# Reading a Helical Binder Against an ASCH Domain

The site considered here poses a mixed chemical problem. Part of it is greasy: leucine, isoleucine and alanine side chains along a helix and the loop that follows it, which reward close nonpolar contact. Beside them lie exposed polar backbone groups, which reward a partner able to hydrogen-bond, and acidic side chains on the neighboring helix and strands. A binder must satisfy all three features with one small surface.

The target is an ASCH domain-containing protein from Chloroflexota, and the binder is a 65-residue helical minibinder. Structures and binding effects alike are computed from models, and no experiment has yet tested them.

Target sequence: MNDPVAYLDAIKLRLIASPIIAEYRIVKERATRTDGYLRVRATLVNGDSLELVEAFERGRSEIVVLDYRHQWMDAVQSRLRRRWDGAPHHPELSGFPHHVHAENEEHVIAGHPMSILAILDELERLT

Starting binder sequence: SVGAAKRFARRAQQAIDDGQVRGIIPQVRALANRALRFLARQPQTREVRQIQRDLRSILRQLDAL

Computed backbone of the complex, before any changes:
């Protein structure tokens, strides 16, 4: 599946169905035949905050993740639990631009692209 | 869980109200029916009956779209 509109719909379904999300709000969404963007703010059932941001485009046979920034904070939003970031802030870095930022660390790009769908799957395993 | 079904119903109702279900109506219907089957097996408290009413309302709203 490589349709940005259908992909955005798949994310919406996952947010509705997720056992770990208490509530969410779509802050911004856009999808065309060629690309899309989604920003979501959610409260998890454990009270923590989650912000999900993904830009994506149509590939030949699948959706390509262009950029992402996902941030998981504690309930009072004072302490970072994790941040996933694929933005090329430091293009001079060797290897992949993808990081995972662990608790009490500043900013880490994941080793591979992290879609919103992958984040929700990961958080279901961790919590 | 009963809590999970309640939260699903709330999220589904919000998505309907925000106009965000059009591409996923069959899938949301399937989840609502699954939740109803689960709740039919639970003690029929006031809370459970209210969630069931909410889910049936969601299904009717989906049918009207």
């Amino acid at each position: 599946m490589n349709d940005p509109v259908a992909y955005l719909d798949a994310i919406k379904l996952r947010l509705i169905a997720s056992p770990i999300i208490a509530e969410y709000r779509i802050v911004k969404e856009r999808a065309t035949r060629t690309d899309g963007y989604l920003r979501v703010r959610a409260t998890l059932v454990n009270g923590d905050s989650l912000e999900l941001v993904e830009a994506f485009e149509r590939g030949r046979s699948e959706i390509v993740v262009l950029d992402y920034r996902h941030q998981w904070m504690d309930a009072v939003q004072s302490r970072l639990r994790r941040r996933w970031d694929g933005a090329p802030h430091h293009p001079e870095l060797s290897g992949f631009p993808h990081h995972v930022h662990a608790e009490n660390e500043e900013h880490v790009i994941a080793g591979h692209p992290m879609s919103i769908l992958a984040i929700l799957d990961e958080l279901e395993r961790l919590t | 869980s009963v809590g999970a079904a309640k939260r699903f119903a709330r999220r589904a109702q919000q998505a309907i109200d925000d106009g965000q279900v059009r591409g996923i109506i069959p899938q949301v219907r399937a989840l609502a029916n699954r939740a109803l089957r689960f709740l039919a097996r639970q003690p029929q408290t006031r809370e459970v009956r209210q969630i069931q009413r909410d889910l049936r309302s969601i299904l009717r709203q989906l049918d009207a779209l």

In the starting model, binder helix 1 supplies Arg7, which packs on target Val45, and Phe8 and Ala15, which both pack on target Ile16. Binder Arg11 hydrogen-bonds through its side chain to the target backbone at Leu15, Ile16, Ser18 and Ile21, and also packs on Ile16 and Tyr24. In the loop after helix 1, Gln20 hydrogen-bonds to target Glu29, and Ile24 packs on Asp9, Lys12 and Leu13. Helix 2 adds Gln27 against Leu13 and Leu31 against Ala17. Each round makes one change to the current lead, which is at first this starting design.

## 1. R10K

Binder Arg10, on helix 1, becomes lysine. The arginine has no steady contact with the target, though target Glu23 is nearby. The entry for R10K lists its predicted effect on binding as null, and the current lead stays as it is. Lys10 makes only a marginal contact with Glu23, while binder Gln20 now packs on target Ile26. A likely reason for the even result is that both side chains are long and positively charged.

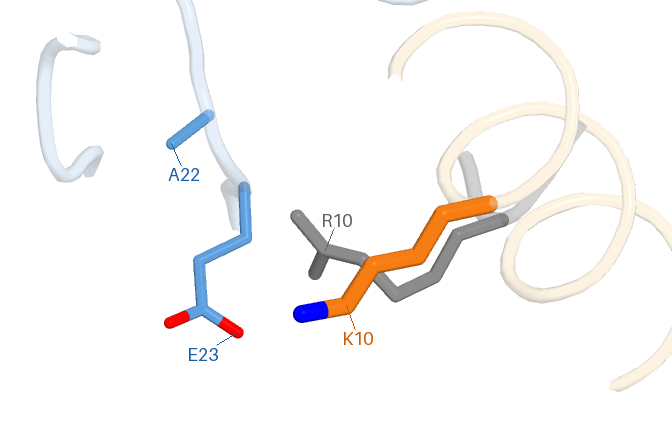
Close-up of R10K, with the old side chain in gray, the new one in orange and target residues Ala22 and Glu23 in blue. Only one of the repeated predictions is pictured each time, with dashes for its possible hydrogen bonds; the discussion ignores those that don't recur across predictions.

## 2. R11T

Binder Arg11, also on helix 1, becomes threonine. The arginine holds the hydrogen bonds to the target backbone at Leu15, Ile16, Ser18 and Ile21, and packs on Ile16 and Tyr24. After R11T, the predicted affinity for the target is far lower, and the current lead is kept. The model finds no dependable placement for the changed binder, so no new contacts can be read. Threonine is polar but short, and probably cannot reach what arginine reaches.

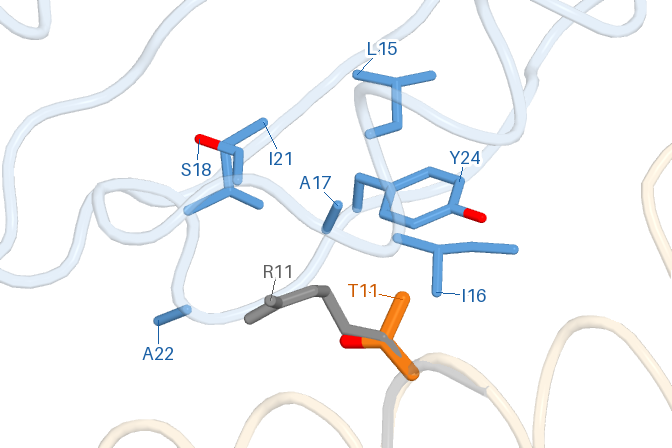
Close-up of R11T, laid onto the earlier design's pose, with target residues Leu15, Ile16, Ala17, Ser18, Ile21, Ala22 and Tyr24.

## 3. R11I

The same binder residue, Arg11, becomes isoleucine, which puts a nonpolar side chain where the arginine both packs and hydrogen-bonds. Introduced into the binder, R11I gives a predicted affinity that is severely compromised, and the current lead does not change. Again the binder has no reliable position in the model. Isoleucine could in principle pack on target Ile16, but its side chain cannot hydrogen-bond to the backbone groups around it, which is the likely cost.

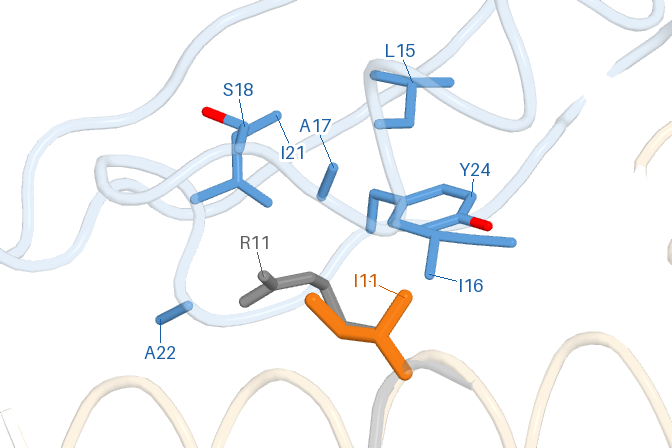
Close-up of R11I, laid onto the earlier design's pose, with target residues Leu15, Ile16, Ala17, Ser18, Ile21, Ala22 and Tyr24.

## 4. I24W

Binder Ile24, in the loop between helices 1 and 2, becomes tryptophan. The isoleucine packs on target Asp9, Lys12 and Leu13. The entry for I24W lists its predicted effect on binding as strongly unfavorable, so the current lead carries on unchanged. The modeled complex is too uncertain to assign contacts to Trp24. Tryptophan is nonpolar enough for Leu13, but it is much larger than isoleucine, and the space here may not admit it.

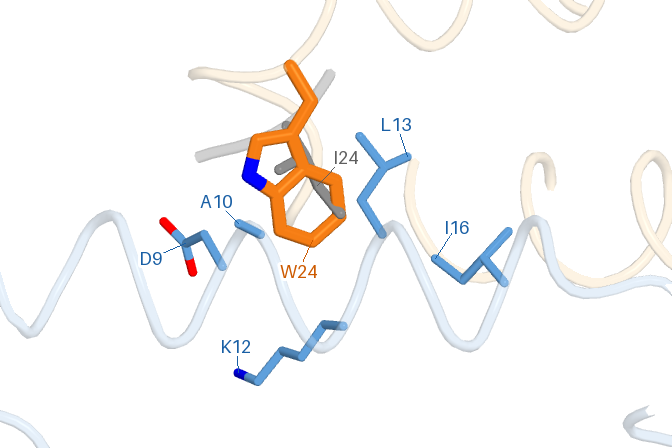
Close-up of I24W, with target residues Asp9, Ala10, Lys12, Leu13 and Ile16.

## 5. R10I

Binder Arg10 becomes isoleucine. As before, the arginine makes no steady contact, but it carries a positive charge in the neighborhood of target Glu23. After R10I, the predicted affinity for the target is far lower, and the current lead remains. Ile10 has no steady contact either, so the contacts do not account for the size of the drop. Lysine at this position is predicted to be harmless, which makes loss of the positive charge near Glu23 a reasonable suspect.

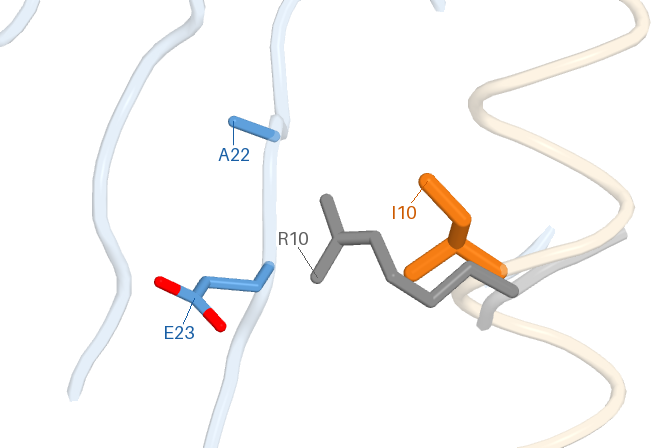
Close-up of R10I, with target residues Ala22 and Glu23.

## 6. R11F

Binder Arg11 becomes phenylalanine, a large aromatic side chain in place of the one that bonds to the target backbone and packs on Ile16 and Tyr24. Introduced into the binder, R11F gives a predicted affinity that is heavily compromised, and the current lead stands. No trustworthy arrangement of the complex emerges. Phenylalanine has the size that threonine lacks, yet like isoleucine its side chain cannot hydrogen-bond, and that shared lack probably matters.

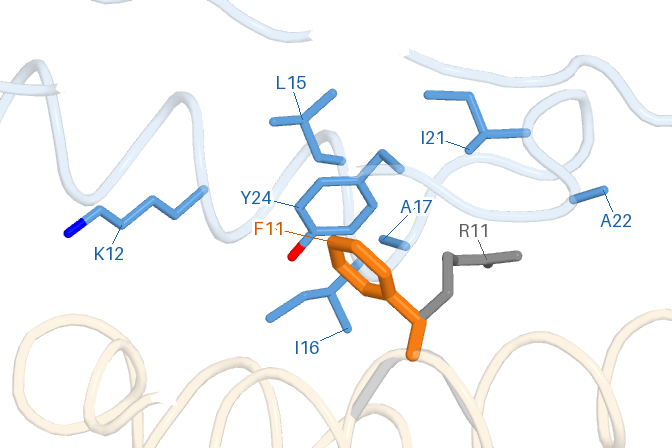
Close-up of R11F, laid onto the earlier design's pose, with target residues Lys12, Leu15, Ile16, Ala17, Ile21, Ala22 and Tyr24.

## 7. V21K

Binder Val21, in the loop, becomes lysine. The valine only grazes target Ile16. The entry for V21K lists its predicted effect on binding as strongly unfavorable, and the current lead is retained. The model gives Lys21 no settled place at the interface. A charged side chain beside a nonpolar isoleucine is a poor chemical match, which may explain why even so light a contact is sensitive.

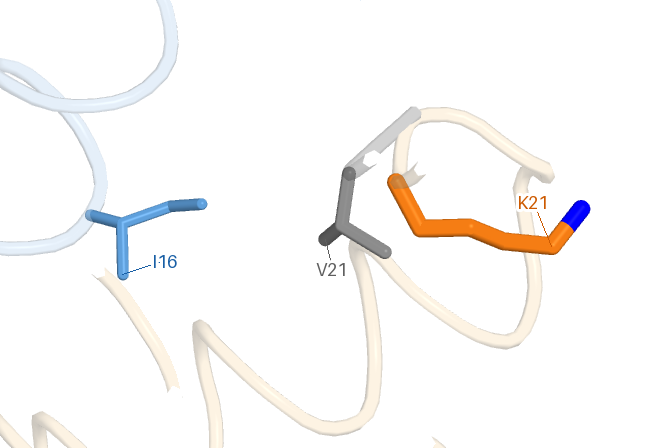
Close-up of V21K, with target residue Ile16.

## 8. Q27H

Binder Gln27, on helix 2, becomes histidine. The glutamine packs on target Leu13. After Q27H, the predicted affinity for the target is far lower, and the current lead is unchanged. The position of the binder is left unresolved, so what His27 would touch is unknown. Histidine replaces a flexible chain with a rigid ring, which may fit less well against Leu13, though a single variant is thin evidence.

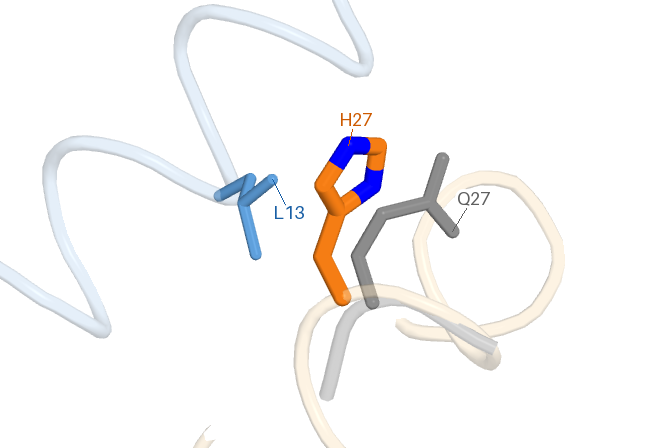
Close-up of Q27H, laid onto the earlier design's pose, with target residue Leu13.

## 9. V21T

Binder Val21 becomes threonine, which is close to valine in size but carries a hydroxyl group. The valine's only contact is the slight one with target Ile16. Introduced into the binder, V21T gives a predicted affinity that is compromised, though less drastically than with lysine here, and the current lead holds. Thr21 has no steady contact with the target, and Gln20 packing on target Ile26 does not make up the difference. The added polarity near Ile16 is the probable cause.

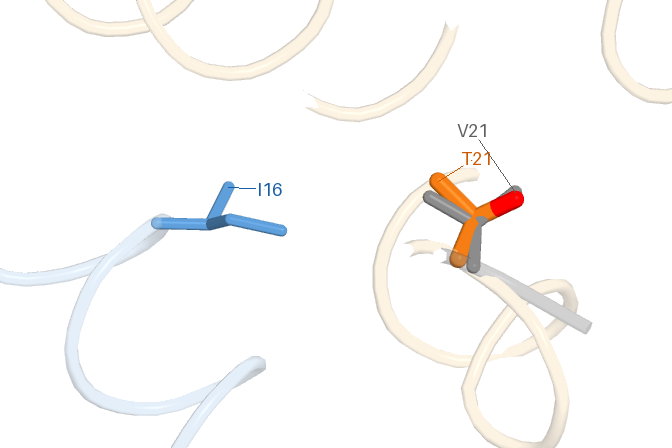
Close-up of V21T, with target residue Ile16.

## 10. A15S

Binder Ala15, on helix 1, becomes serine, a change of one added hydroxyl. The alanine packs on target Ile16. The entry for A15S lists its predicted effect on binding as strongly unfavorable, and the current lead goes forward as before. The model does not commit to a placement, so Ser15 has no contacts to report. A polar group pressed toward the nonpolar Ile16 is a plausible reason, although the predicted loss is large for so small a change.

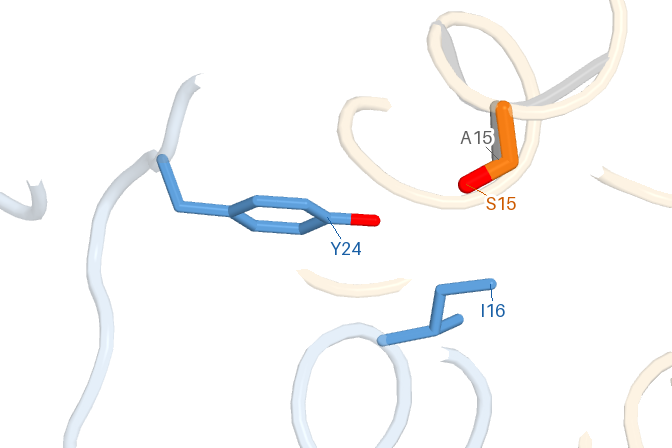
Close-up of A15S, laid onto the earlier design's pose, with target residues Ile16 and Tyr24.

## 11. L31A

Binder Leu31, on helix 2, becomes alanine. The leucine packs on target Ala17. After L31A, the predicted affinity for the target is far lower, and the current lead persists. The changed binder cannot be placed with any assurance. Alanine keeps the nonpolar character but offers much less surface, so lost packing is the likeliest explanation.

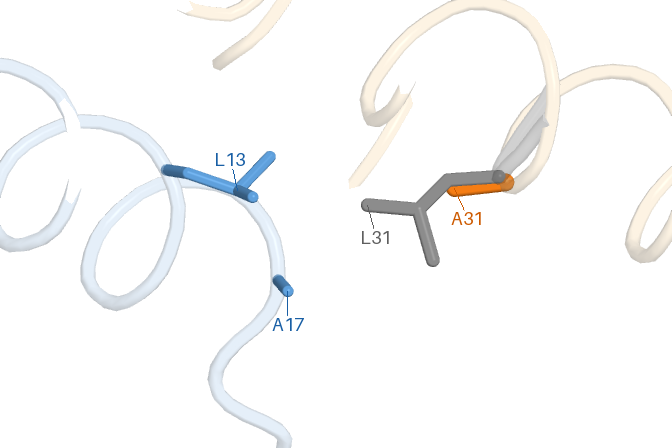
Close-up of L31A, laid onto the earlier design's pose, with target residues Leu13 and Ala17.

## 12. L31M

Binder Leu31 becomes methionine, which is nonpolar and of similar bulk but unbranched and more flexible. The leucine it replaces packs on target Ala17. Introduced into the binder, L31M gives a predicted affinity that is again badly compromised, and the current lead stays in place. Yet Met31 still packs on Ala17, binder Arg7 gains a hydrogen bond to the backbone of target Pro19, and Gln20 packs on Ile26. These contacts do not explain the result; a longer contact list is not necessarily a better predicted binder.

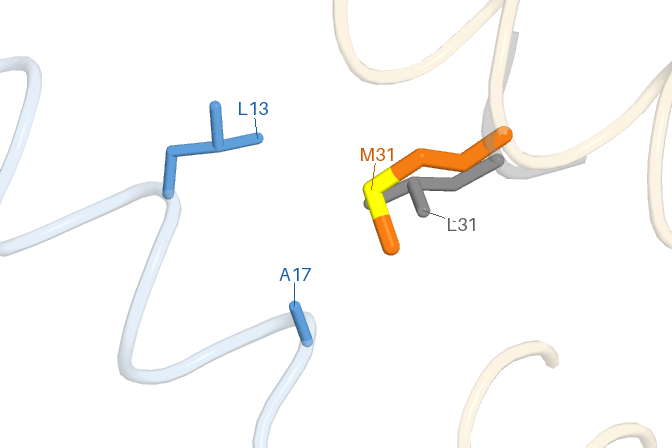
Close-up of L31M, with target residues Leu13 and Ala17.

## 13. A5T

Binder Ala5, near the start of helix 1, becomes threonine. The alanine has no steady contact with the target. The entry for A5T lists its predicted effect on binding as favorable, and the design carrying Thr5 becomes the current lead. Thr5 does not touch the target steadily either. Gln20 now packs on target Ile26, but the same contact appears with R10K, V21T and L31M, none of which is predicted to help. The contacts therefore leave the gain unexplained.

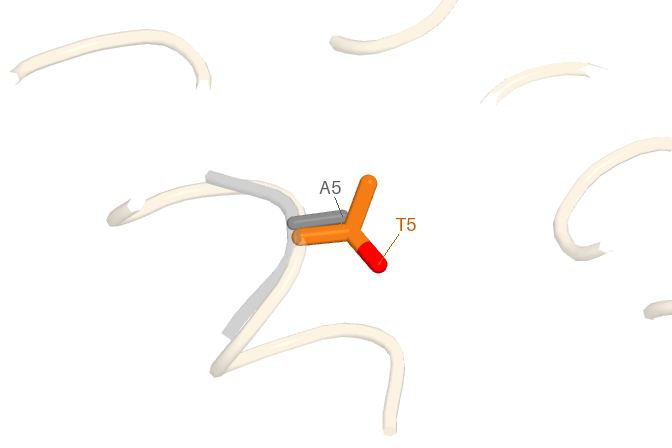
Close-up of A5T, where no target residue lies close enough to be drawn.

## 14. R7A

In the lead with Thr5, binder Arg7 on helix 1 becomes alanine. The arginine packs on target Val45. After R7A, the predicted affinity for the target is far lower, and the lead with Thr5 is kept. The model offers no firm position for the binder. Alanine is too short to replace the long arginine chain, so the contact with Val45 is probably lost.

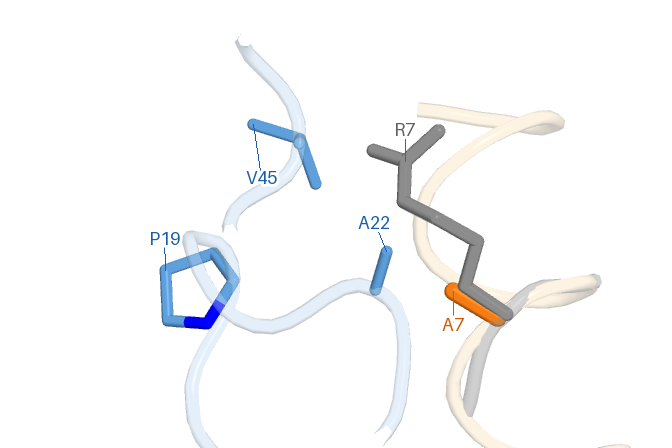
Close-up of R7A, laid onto the earlier design's pose, with target residues Pro19, Ala22 and Val45.

## 15. F8W

Binder Phe8, on helix 1, becomes tryptophan, exchanging one aromatic side chain for a larger one. The phenylalanine packs on target Ile16. Introduced into the binder, F8W gives a predicted affinity that is compromised, and the current lead is unaltered. Trp8 still packs on Ile16 and adds a hydrogen bond to its backbone. Binder Arg11, however, loses its hydrogen bond to the Leu15 backbone and its packing on Ile16, and packs on Ala22 instead. The larger ring may disturb Arg11 by more than its own new bond returns.

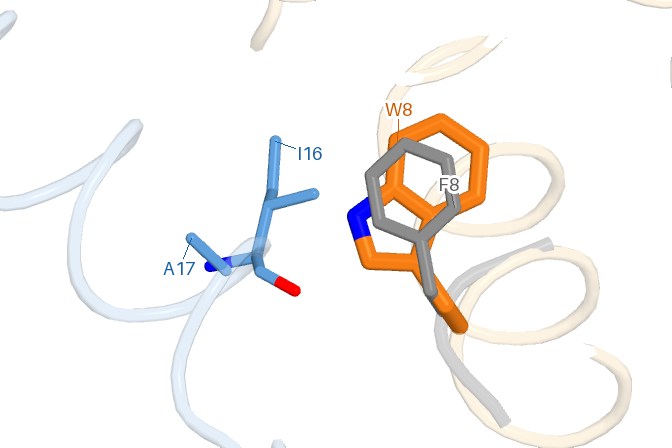
Close-up of F8W, with target residues Ile16 and Ala17.

## 16. V21S

Binder Val21 becomes serine, smaller than valine and polar. The valine barely meets target Ile16. The entry for V21S lists its predicted effect on binding as strongly unfavorable, and the current lead remains the one with Thr5. No contacts can be assigned with any certainty. Like lysine and threonine at this position, serine brings polarity toward Ile16, which is the most consistent inference across the three.

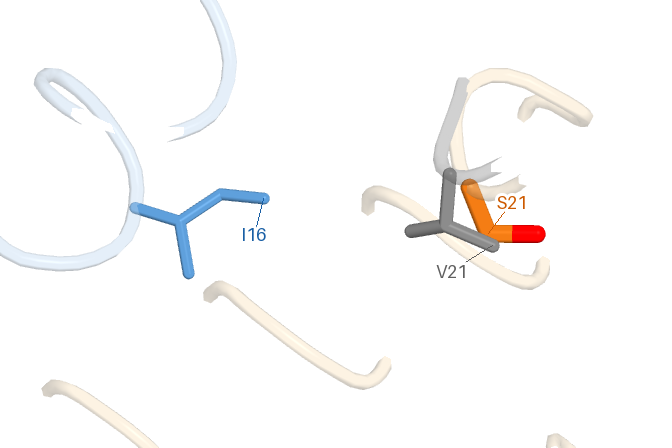
Close-up of V21S, laid onto the earlier design's pose, with target residue Ile16.

## 17. Q20G

Binder Gln20, in the loop, becomes glycine. In the current lead the glutamine packs on target Ile26 and hydrogen-bonds to target Glu29. After Q20G, the predicted affinity for the target is far lower, and the lead is not replaced. The complex is not modeled dependably. Glycine has no side chain with which to make either contact, and that is the simplest explanation.

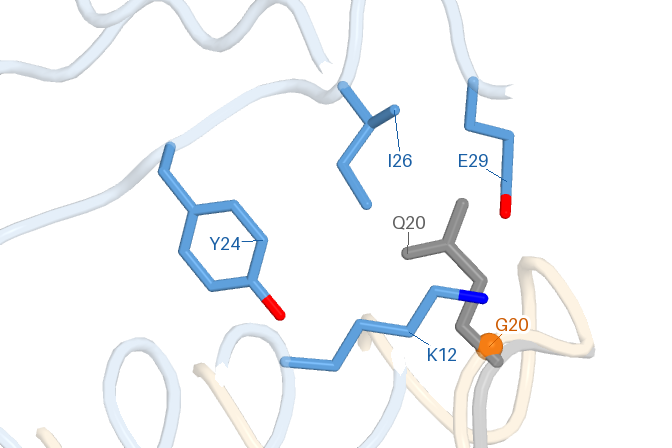
Close-up of Q20G, laid onto the earlier design's pose, with target residues Lys12, Tyr24, Ile26 and Glu29.

## 18. R11K

Binder Arg11 becomes lysine, which is also long and positively charged. The arginine hydrogen-bonds to the target backbone at Leu15, Ile16, Ser18 and Ile21, and packs on Ile16 and Tyr24. Introduced into the binder, R11K gives a predicted affinity that is improved, and the design with Thr5 and Lys11 becomes the current lead. Lys11 keeps all four backbone partners and both packing contacts, and adds packing on Ile21. Arg7 also packs on Ala22, while Gln20 loses its hydrogen bond to Glu29. Lysine's slimmer end may suit this spot better than arginine's broad one.

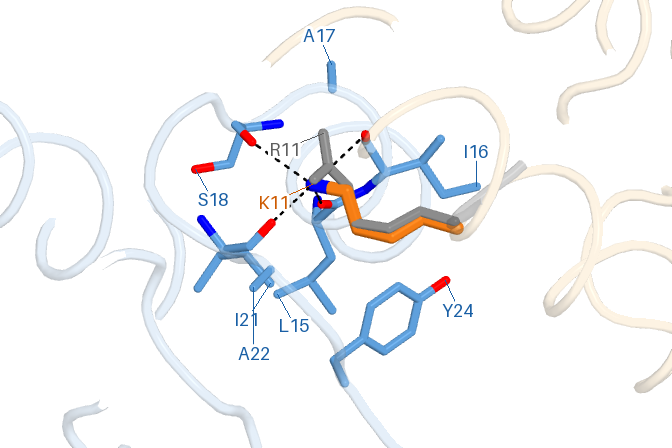
Close-up of R11K, with target residues Leu15, Ile16, Ala17, Ser18, Ile21, Ala22 and Tyr24.

## 19. I24K

In the lead with Thr5 and Lys11, binder Ile24 becomes lysine. The isoleucine packs on target Asp9, Lys12 and Leu13. The entry for I24K lists its predicted effect on binding as strongly unfavorable, and the lead stands. The binder now sits differently on the target: Lys24 hydrogen-bonds to the backbone at Leu15, Ile16, Ser18 and Ile21 and packs on Ile16, Ile21 and Tyr24, the very contacts Lys11 makes in the lead. The site seems to attract a lysine from either position, but the pose that serves Lys24 is predicted to be much the weaker.

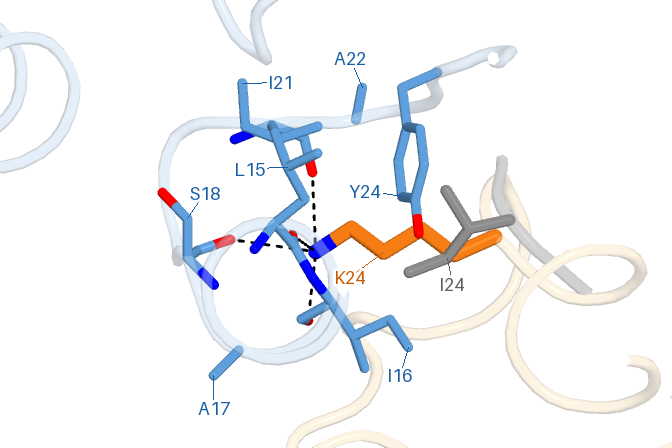
Close-up of I24K, with the old binder laid onto the new pose and target residues Leu15, Ile16, Ala17, Ser18, Ile21, Ala22 and Tyr24.

## The Final Design and What the Target Wants

The best design overall carries two changes, A5T and R11K, and its predicted affinity is far higher than that of the starting binder.

Final binder sequence: SVGATKRFARKAQQAIDDGQVRGIIPQVRALANRALRFLARQPQTREVRQIQRDLRSILRQLDAL

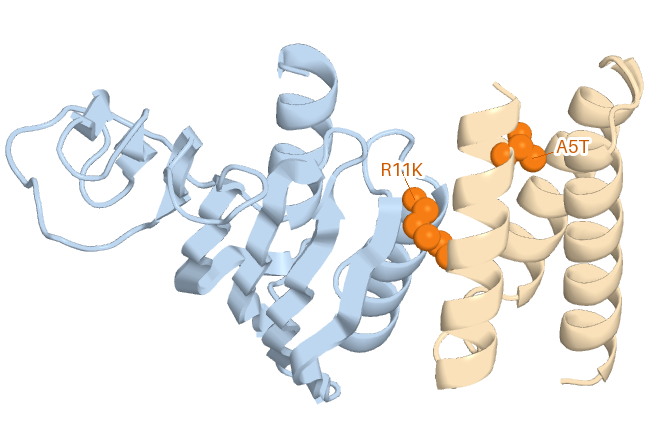
The whole final complex, with the target in pale blue, the binder in pale orange and the side chains that differ from the start as orange spheres.

The predictions favor a binder built around position 11. This residue needs a long side chain that can hydrogen-bond to the target backbone from Leu15 to Ile21 while packing on Ile16 and Tyr24. Arginine serves and lysine is predicted to serve better; short threonine and the nonpolar isoleucine and phenylalanine are all strongly disfavored.

Around that anchor, the predictions favor nonpolar side chains of the right size. Phe8 and Ala15 suit target Ile16, where a larger ring or an added hydroxyl is expected to cost affinity. Val21 touches Ile16 only lightly, but every polar replacement tried is predicted to hurt. Ile24 suits the patch of Asp9, Lys12 and Leu13, and both tryptophan and lysine are best avoided there. Leu31 is preferred to alanine and methionine, though its role is less clear, since it makes no listed contact in the final model.

At the edges, long side chains do best. Arg7 lies against Ala22 and Val45, and alanine is a poor substitute. Position 10 favors a positive charge: lysine is predicted to equal arginine, isoleucine is not, and in the final model Arg10 forms a salt bridge with Glu23 and hydrogen-bonds to the Ala22 backbone. Gln20 packs on Ile26 and should not be cut back to glycine, but its bond to Glu29 appears dispensable, being absent from the final model. Gln27 is preferred to histidine against Leu13, on the evidence of one variant. Threonine at position 5 is favored for reasons the contacts do not show, a reminder that a residue away from the interface can still matter to the prediction.